Scientist: The binder is a 126-residue nanobody, and the target is a RelE/ParE family toxin from a Methylobacterium type II toxin-antitoxin system.

Target sequence: MRLRYTPEAADELERILNGISETSPSGGRRVLARIQAATDRLLDQPRSGPPTDLRPMRRTLARPYLIFYTLTEDEVVVVGIRHGARDPATMPDAPSDAP

Starting design: QVQLQESGGGLVQAGGSLRLSCAASGSVSIILSMGWYRQAPGKEREFVAGITLAGRTKYADSVKGRFTISRDNAKNTVYLQMNSLKPEDTAVYYCAVGPRPSGGKKLSDEDLYDYWGQGTQVTVSS

The predicted pose of the binder on its target:
Amino acid sequence: MRLRYTPEAADELERILNGISETSPSGGRRVLARIQAATDRLLDQPRSGPPTDLRPMRRTLARPYLIFYTLTEDEVVVVGIRHGARDPATMPDAPSDAP
Amino acid sequence: QVQLQESGGGLVQAGGSLRLSCAASGSVSIILSMGWYRQAPGKEREFVAGITLAGRTKYADSVKGRFTISRDNAKNTVYLQMNSLKPEDTAVYYCAVGPRPSGGKKLSDEDLYDYWGQGTQVTVSS
Repeated sequence: MRLRYTPEAADELERILNGISETSPSGGRRVLARIQAATDRLLDQPRSGPPTDLRPMRRTLARPYLIFYTLTEDEVVVVGIRHGARDPATMPDAPSDAP
Repeated sequence: QVQLQESGGGLVQAGGSLRLSCAASGSVSIILSMGWYRQAPGKEREFVAGITLAGRTKYADSVKGRFTISRDNAKNTVYLQMNSLKPEDTAVYYCAVGPRPSGGKKLSDEDLYDYWGQGTQVTVSS
């Protein structure tokens, strides 16, 4: 399995990490490490993230972020990264209901 | 640790083209920034081009319009397509990668890049 990011997801990852790192370089490194660990787990166990309401999208946790992804025959495709906020409308089963 | 291997250098006539490749391997699966630098004999190393994970690019003024940087994130590989080559482009070209978040640093900032390749020679004959 290979890991790929959509342009939108890559932009979200960069924005998140650079934003944290402006005030906490160690915080940015920790969040990156959690995201790497989560995506490494997906490369080993691609179906480990539960499905969302938006088939075929799945999600996995890299606290405090949720990673939204799809699968192809040979790729794990990250399509979004969102903060796992306390707002139910942004939680895994409906991650993008409001723009 | 990240190991970098450049390829694609060589001798070419002025006006010609070359495509450099640099594959990153090792313990890091996400590389946020990748770039190319060059060093001609007797000169300081200089920025050529950089690219982010999302595909945002920066070019040195001397190569804009002639060189194109790209990356394949699934292979952690960066490319430099060099067109309309001039004798002034003769240098050793180094691949560089920054797996850490930039914290606002520019793609041309050498401090962004933690790992450097050993270089590939590009020679442009007149």

Numbering runs sequentially along each chain, with no antibody scheme. How does the nanobody sit?

Colleague: All three CDR loops reach the target. In CDR1, Ser29 hydrogen-bonds to target Asp40, Ile30 rests against target Leu32 and Gln36, and the binder's own Leu32 meets target Leu17. In CDR2, Thr52, Leu53, Ala54 and Arg56 gather around target Glu14. In CDR3, Pro101 lies against target Leu17 and Gly28, and Ser102 hydrogen-bonds to target Asn18. The structures and outcomes are all computed, not measured, and may be mistaken.

Scientist: The first step puts tyrosine in place of Pro101, which touches target Leu17 and Gly28. Is binding predicted to drop?

Colleague: Yes, it is, so the starting design remains the incumbent, our best so far. The variant has no reliable placement. Proline's compact ring may fit this surface and shape CDR3 in ways tyrosine cannot.

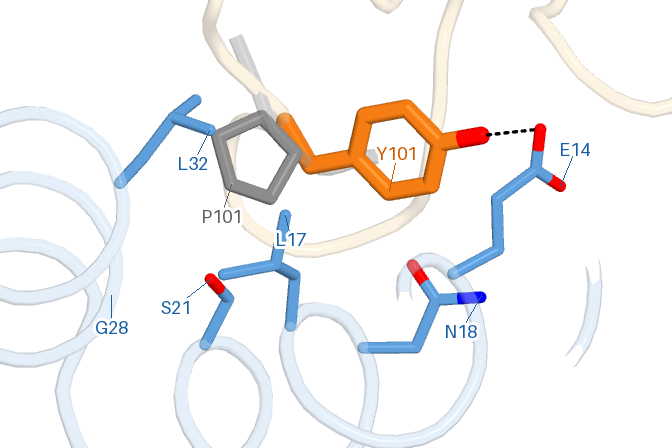
Tyrosine in place of Pro101 near target Leu17 and Gly28, with the old side chain gray, the new one orange and target residues blue. Each close-up shows one of several predicted models, with close polar atoms joined by dashes; the text counts only contacts that most of the models share.

Scientist: Take asparagine in place of Ser29, which bonds to target Asp40, and arginine in place of Lys105, a CDR3 residue without a steady contact. How does predicted affinity compare?

Colleague: It outperforms the incumbent, and both substitutions carry forward. Asn29 keeps the bond to target Asp40, adds one to Thr39 and touches Leu3. Arg105 finds no steady partner, so the longer amide's reach is a plausible explanation, though neither change is isolated.

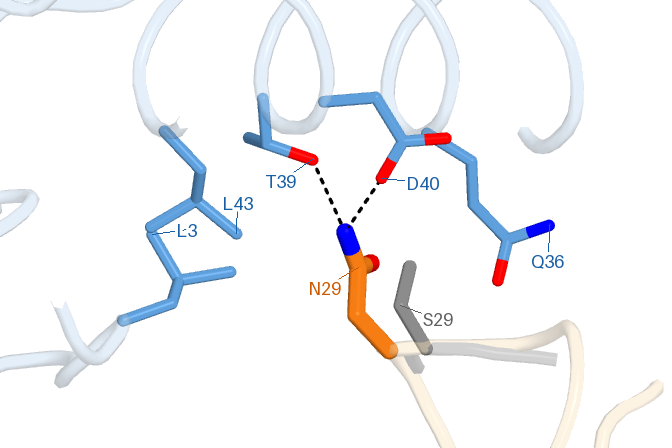
Asparagine in place of Ser29, near target Leu3, Thr39 and Asp40.

Scientist: Which way does predicted affinity shift with phenylalanine in place of Asn29, now touching target Leu3, Thr39 and Asp40?

Colleague: Sharply downward, and no dependable pose emerges. The ring cannot make the amide's hydrogen bonds and may be too bulky.

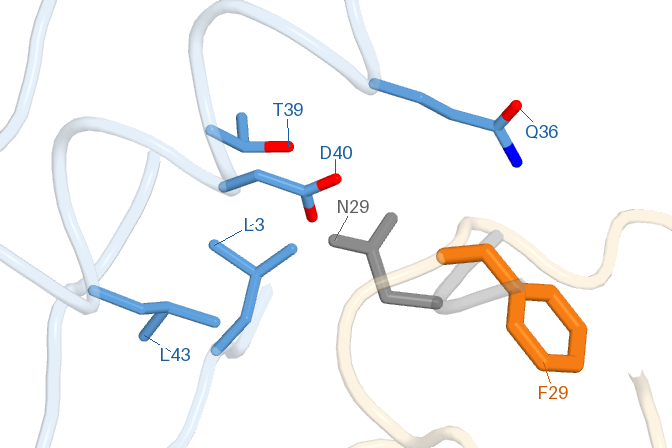
Phenylalanine in place of Asn29, near target Leu3, Thr39 and Asp40.

Scientist: Suppose serine goes in place of Asn29 at that same patch, and serine in place of Thr52, which touches and bonds to target Glu14. Would modelled binding suffer?

Colleague: Yes, it is predicted to suffer greatly. The placement is uncertain, so contacts cannot apportion the loss. Giving up asparagine's reach may contribute, although the starting design does settle onto the target with Ser29.

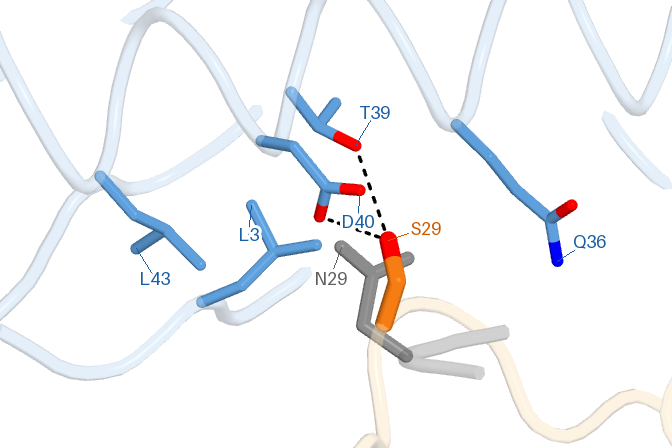
Serine in place of Asn29, near target Leu3, Thr39 and Asp40.

Scientist: Leu53 lies against target Ala10 and Leu13, and Ser102 bonds to target Asn18. With lysine in place of Leu53 and threonine in place of Ser102, does predicted binding go down?

Colleague: Yes, a long way, leaving no trustworthy pose. Burying a charge against nonpolar residues is probably costly, but threonine's extra methyl could also matter.

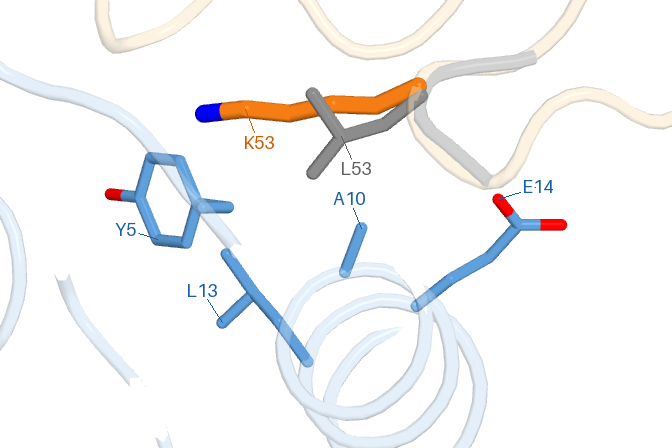
Lysine in place of Leu53, overlaid on the incumbent's pose near target Ala10 and Leu13.

Scientist: Is predicted binding enhanced by isoleucine in place of binder Leu32, which touches target Leu17, with glycine in place of Ser102, the partner of target Asn18?

Colleague: No, diminished. The nanobody shifts, Ile32 meets target Glu14 instead, and Gly102 has no lasting contact. Ile30 also loses a backbone bond to target Gln36. Altered branching and a looser CDR3 could each contribute.

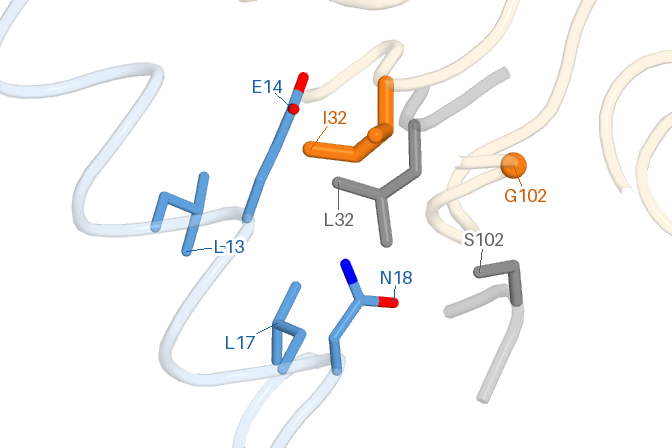
Isoleucine in place of binder Leu32 and glycine in place of Ser102, near target Glu14, Leu17 and Asn18.

Scientist: Assume proline in place of Leu53, beside target Ala10 and Leu13, and alanine in place of Ser102, beside target Asn18. Is binding predicted to drop?

Colleague: Yes, steeply, and the complex cannot be placed reliably. Proline removes a backbone NH and may distort CDR2, while alanine removes a hydroxyl. Either could be responsible.

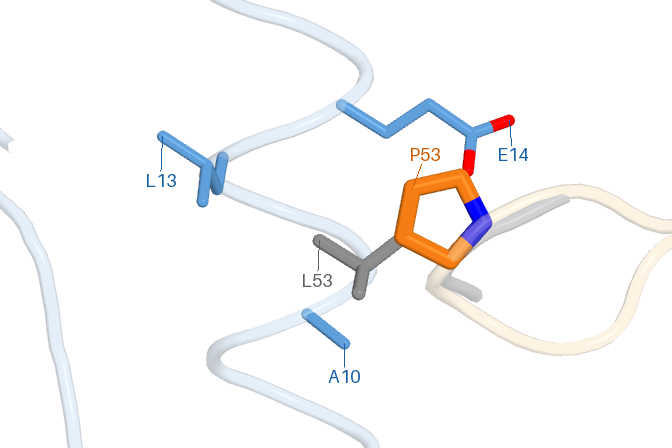
Proline in place of Leu53, overlaid on the incumbent's pose near target Ala10, Leu13 and Glu14.

Scientist: In CDR1, Val28 only grazes target Gln36, while Ile30 nestles among target Tyr5, Leu13, Leu32 and Ile35. How does arginine in place of Val28, with leucine in place of Ile30, compare?

Colleague: Its predicted affinity falls short of the incumbent's. Arg28 touches target Leu43 and forms a salt bridge with Asp44, but Leu30 keeps only target Tyr5, and Asn29 loses its bonds to target Thr39 and Asp40. The new charge pair apparently cannot repay those losses.

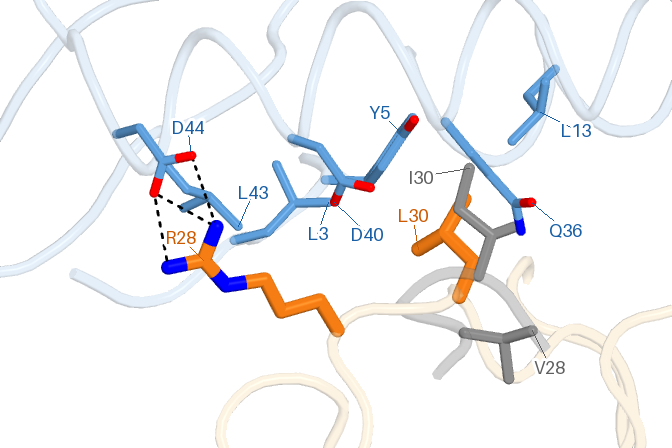
Arginine in place of Val28 and leucine in place of Ile30, near target Tyr5, Leu43 and Asp44.

Scientist: Predict the direction for aspartate in place of Asn29, which bonds to target Thr39 and Asp40, with glycine in place of Ser102, which bonds to target Asn18.

Colleague: Downward; affinity is expected to fall heavily, and the pose is unresolved. Aspartate may repel target Asp40, though the glycine also appears in an earlier losing pair.

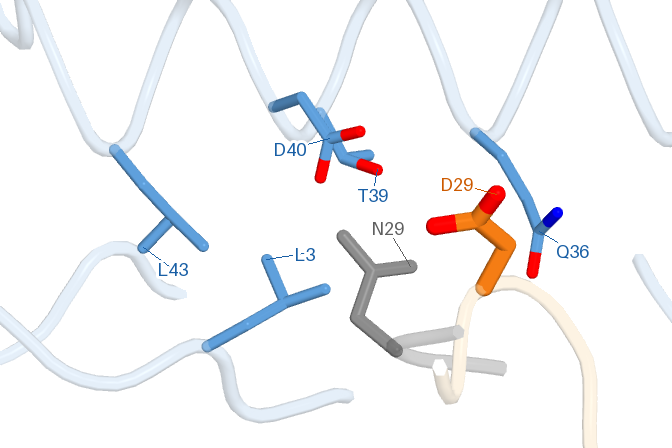
Aspartate in place of Asn29, overlaid on the incumbent's pose near target Thr39 and Asp40.

Scientist: Would modelled binding suffer with threonine in place of Asn29 at that patch, and glycine in place of Ala54, which touches target Asp11 and bonds to Glu14?

Colleague: Yes, it is predicted to suffer. Thr29 holds only target Asp40, as serine does in the starting design. Gly54 keeps the backbone bond to target Glu14 but leaves Asp11. Both replacements may be too short.

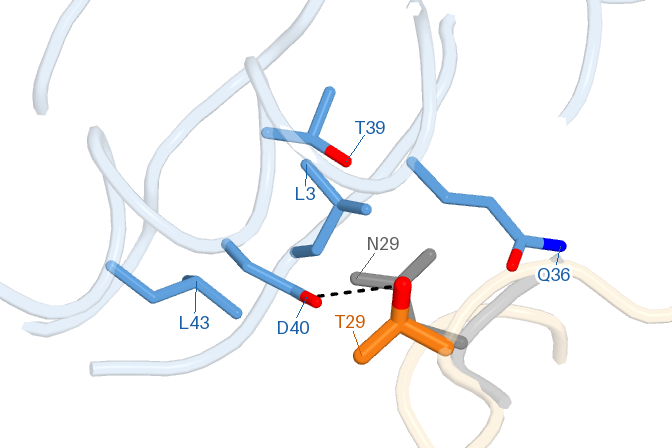
Threonine in place of Asn29, near target Leu3, Thr39 and Asp40.

Scientist: Gly103 in CDR3 brushes target Asn18, Ser21 and Glu22. With aspartate in its place, does predicted binding go down?

Colleague: Yes, it goes down. Asp103 just skims target Asn18. Some contacts appear elsewhere, but others vanish, including Ile30's backbone bond to target Gln36. An acid near target Glu22 may be unwelcome, or the loop may need glycine's flexibility.

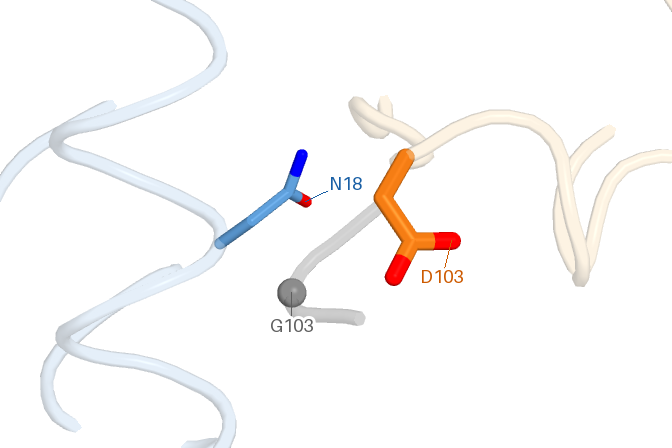
Aspartate in place of Gly103 near target Asn18, with the incumbent overlaid on the new pose.

Scientist: Is predicted binding enhanced by tyrosine in place of Ser102, the partner of target Asn18, with lysine in place of Gly104, which has no steady contact?

Colleague: Yes, enhanced, and this becomes the incumbent. Tyr102 lies against and hydrogen-bonds to both target Glu14 and Asn18, while Lys104 rests on target Glu22. Binder Leu32 also gains target Glu14 and Leu32. A broad ring bearing a hydroxyl and a positive side chain both plausibly suit this acidic surface, but their effects are not separated.

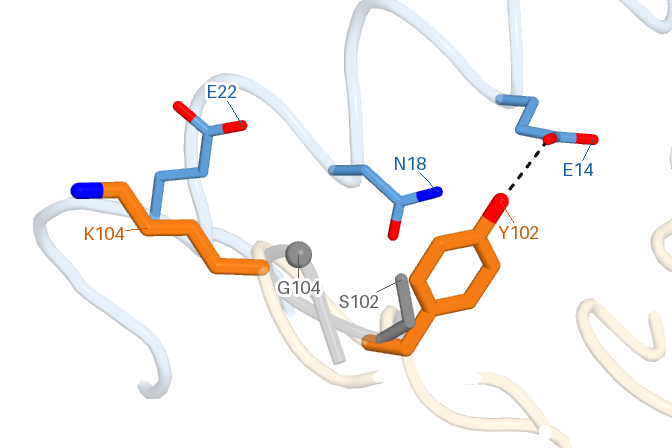
Tyrosine in place of Ser102 and lysine in place of Gly104, near target Glu14, Asn18 and Glu22.

Scientist: Assume lysine in place of Arg56, which forms salt bridges with target Asp11 and Glu14. Is binding predicted to drop?

Colleague: No, it is predicted to stay about level, and Arg56 stays. Lys56 pairs only with target Glu14, suggesting that the bridge to Asp11 adds little.

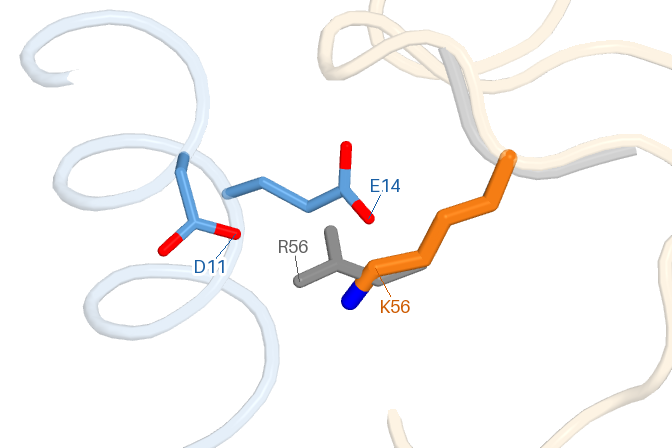
Lysine in place of Arg56, near target Asp11 and Glu14.

Scientist: Binder Leu32 now touches target Glu14, Leu17 and Leu32, and Gly103 makes a backbone bond to target Asn18. How does alanine in place of each compare?

Colleague: It falls far short of the incumbent in predicted affinity. Ala103 keeps its bond and adds target Ser21, but Ala32 loses steady contact, and Pro101 leaves target Gly28 and Leu32. Lost hydrophobic packing seems likely to matter, though a stiffer CDR3 might too.

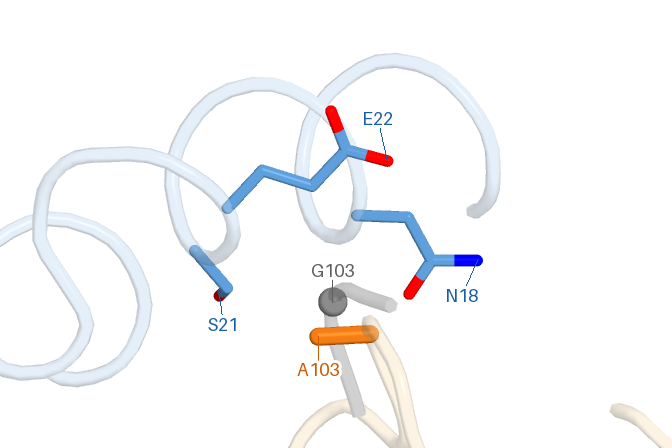
Alanine in place of Gly103, near target Asn18, Ser21 and Glu22.

Scientist: Which way does predicted affinity move with arginine in place of Tyr102, which covers target Glu14 and Asn18, and leucine in place of Gly103, also bonded to target Asn18?

Colleague: Far downward. Arg102 forms a salt bridge with target Glu14 but lets go of Asn18, while Leu103 keeps its bond and touches target Ser21. Thr52 loses its bond to target Glu14, and binder Leu32 loses packing. Charge may be a poor substitute for the ring, or leucine may strain the loop.

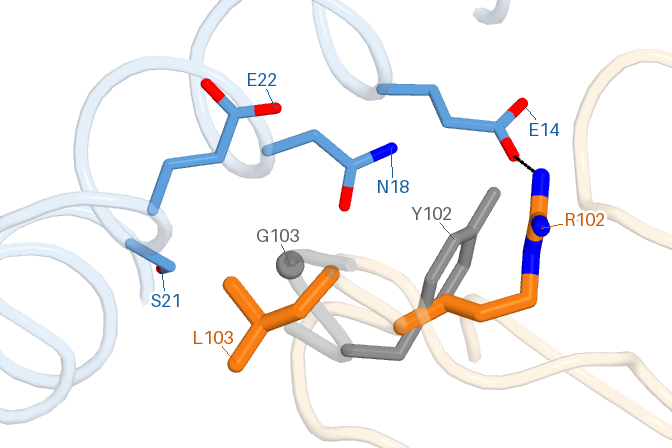
Arginine in place of Tyr102 and leucine in place of Gly103, near target Glu14, Asn18 and Ser21.

Scientist: Ala54 sits against target Asp11 and Glu14, and Lys104 against target Glu22. Would modelled binding suffer with leucine in place of Ala54 and valine in place of Lys104?

Colleague: Yes, the predicted loss is large, with no convincing placement. Leucine may crowd the target helix, and valine gives up a positive charge beside an acid.

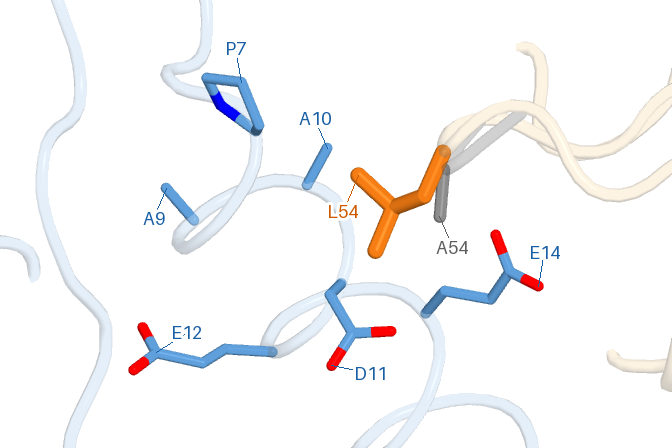
Leucine in place of Ala54, overlaid on the incumbent's pose near target Ala10, Asp11 and Glu14.

Scientist: Thr52 touches and hydrogen-bonds to target Glu14. With serine in its place and nothing else changed, does predicted binding go down?

Colleague: No, it goes up, and the substitution is kept. Ser52 retains the hydrogen bond, while binder Leu32 loses target Leu17, so the contacts don't explain the gain. The same substitution fares badly alongside Ser29 in an earlier step, so its effect may depend on the surrounding sequence.

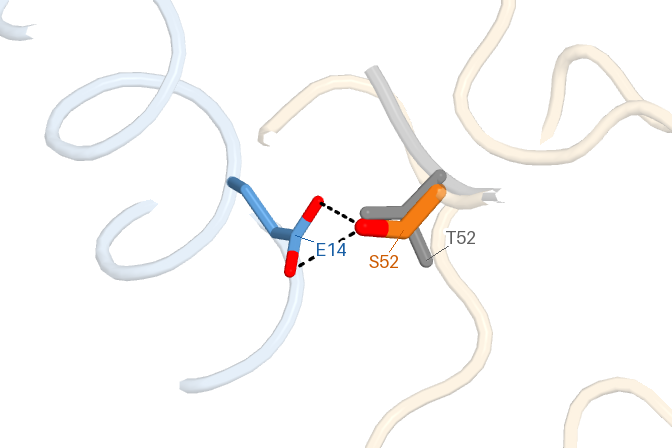
Serine in place of Thr52, near target Glu14.

Scientist: Which design is best overall?

Colleague: That last one, which is predicted to bind far better than the start. It carries Asn29, Ser52, Tyr102, Lys104 and Arg105.

Final design: QVQLQESGGGLVQAGGSLRLSCAASGSVNIILSMGWYRQAPGKEREFVAGISLAGRTKYADSVKGRFTISRDNAKNTVYLQMNSLKPEDTAVYYCAVGPRPYGKRKLSDEDLYDYWGQGTQVTVSS

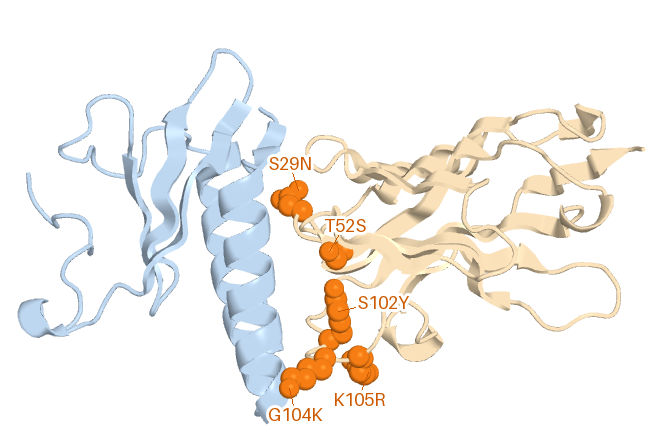
The final complex, with the target pale blue, the binder pale orange and side chains that differ from the start as orange spheres.

Scientist: What does this target want from a binder?

Colleague: In CDR1, the predictions favor an amide at 29, reaching target Leu3 and Asp40, with isoleucine at 30 and leucine at 32 covering the nonpolar patch around target Leu32. In CDR2, they favor surrounding target Glu14 with a small hydroxyl at 52, leucine at 53, alanine at 54 and either arginine or lysine at 56. In CDR3, they favor proline at 101 against target Leu17 and Gly28, tyrosine at 102 and glycine at 103 along target Asn18, and lysine at 104 by target Glu22.

They disfavor phenylalanine at 29, tyrosine at 101 and aspartate at 103. Paired substitutions also caution, less firmly, against an acid at 29, a small residue at 32, lysine or proline at 53, bulk at 54, and trading close packing for a new salt bridge.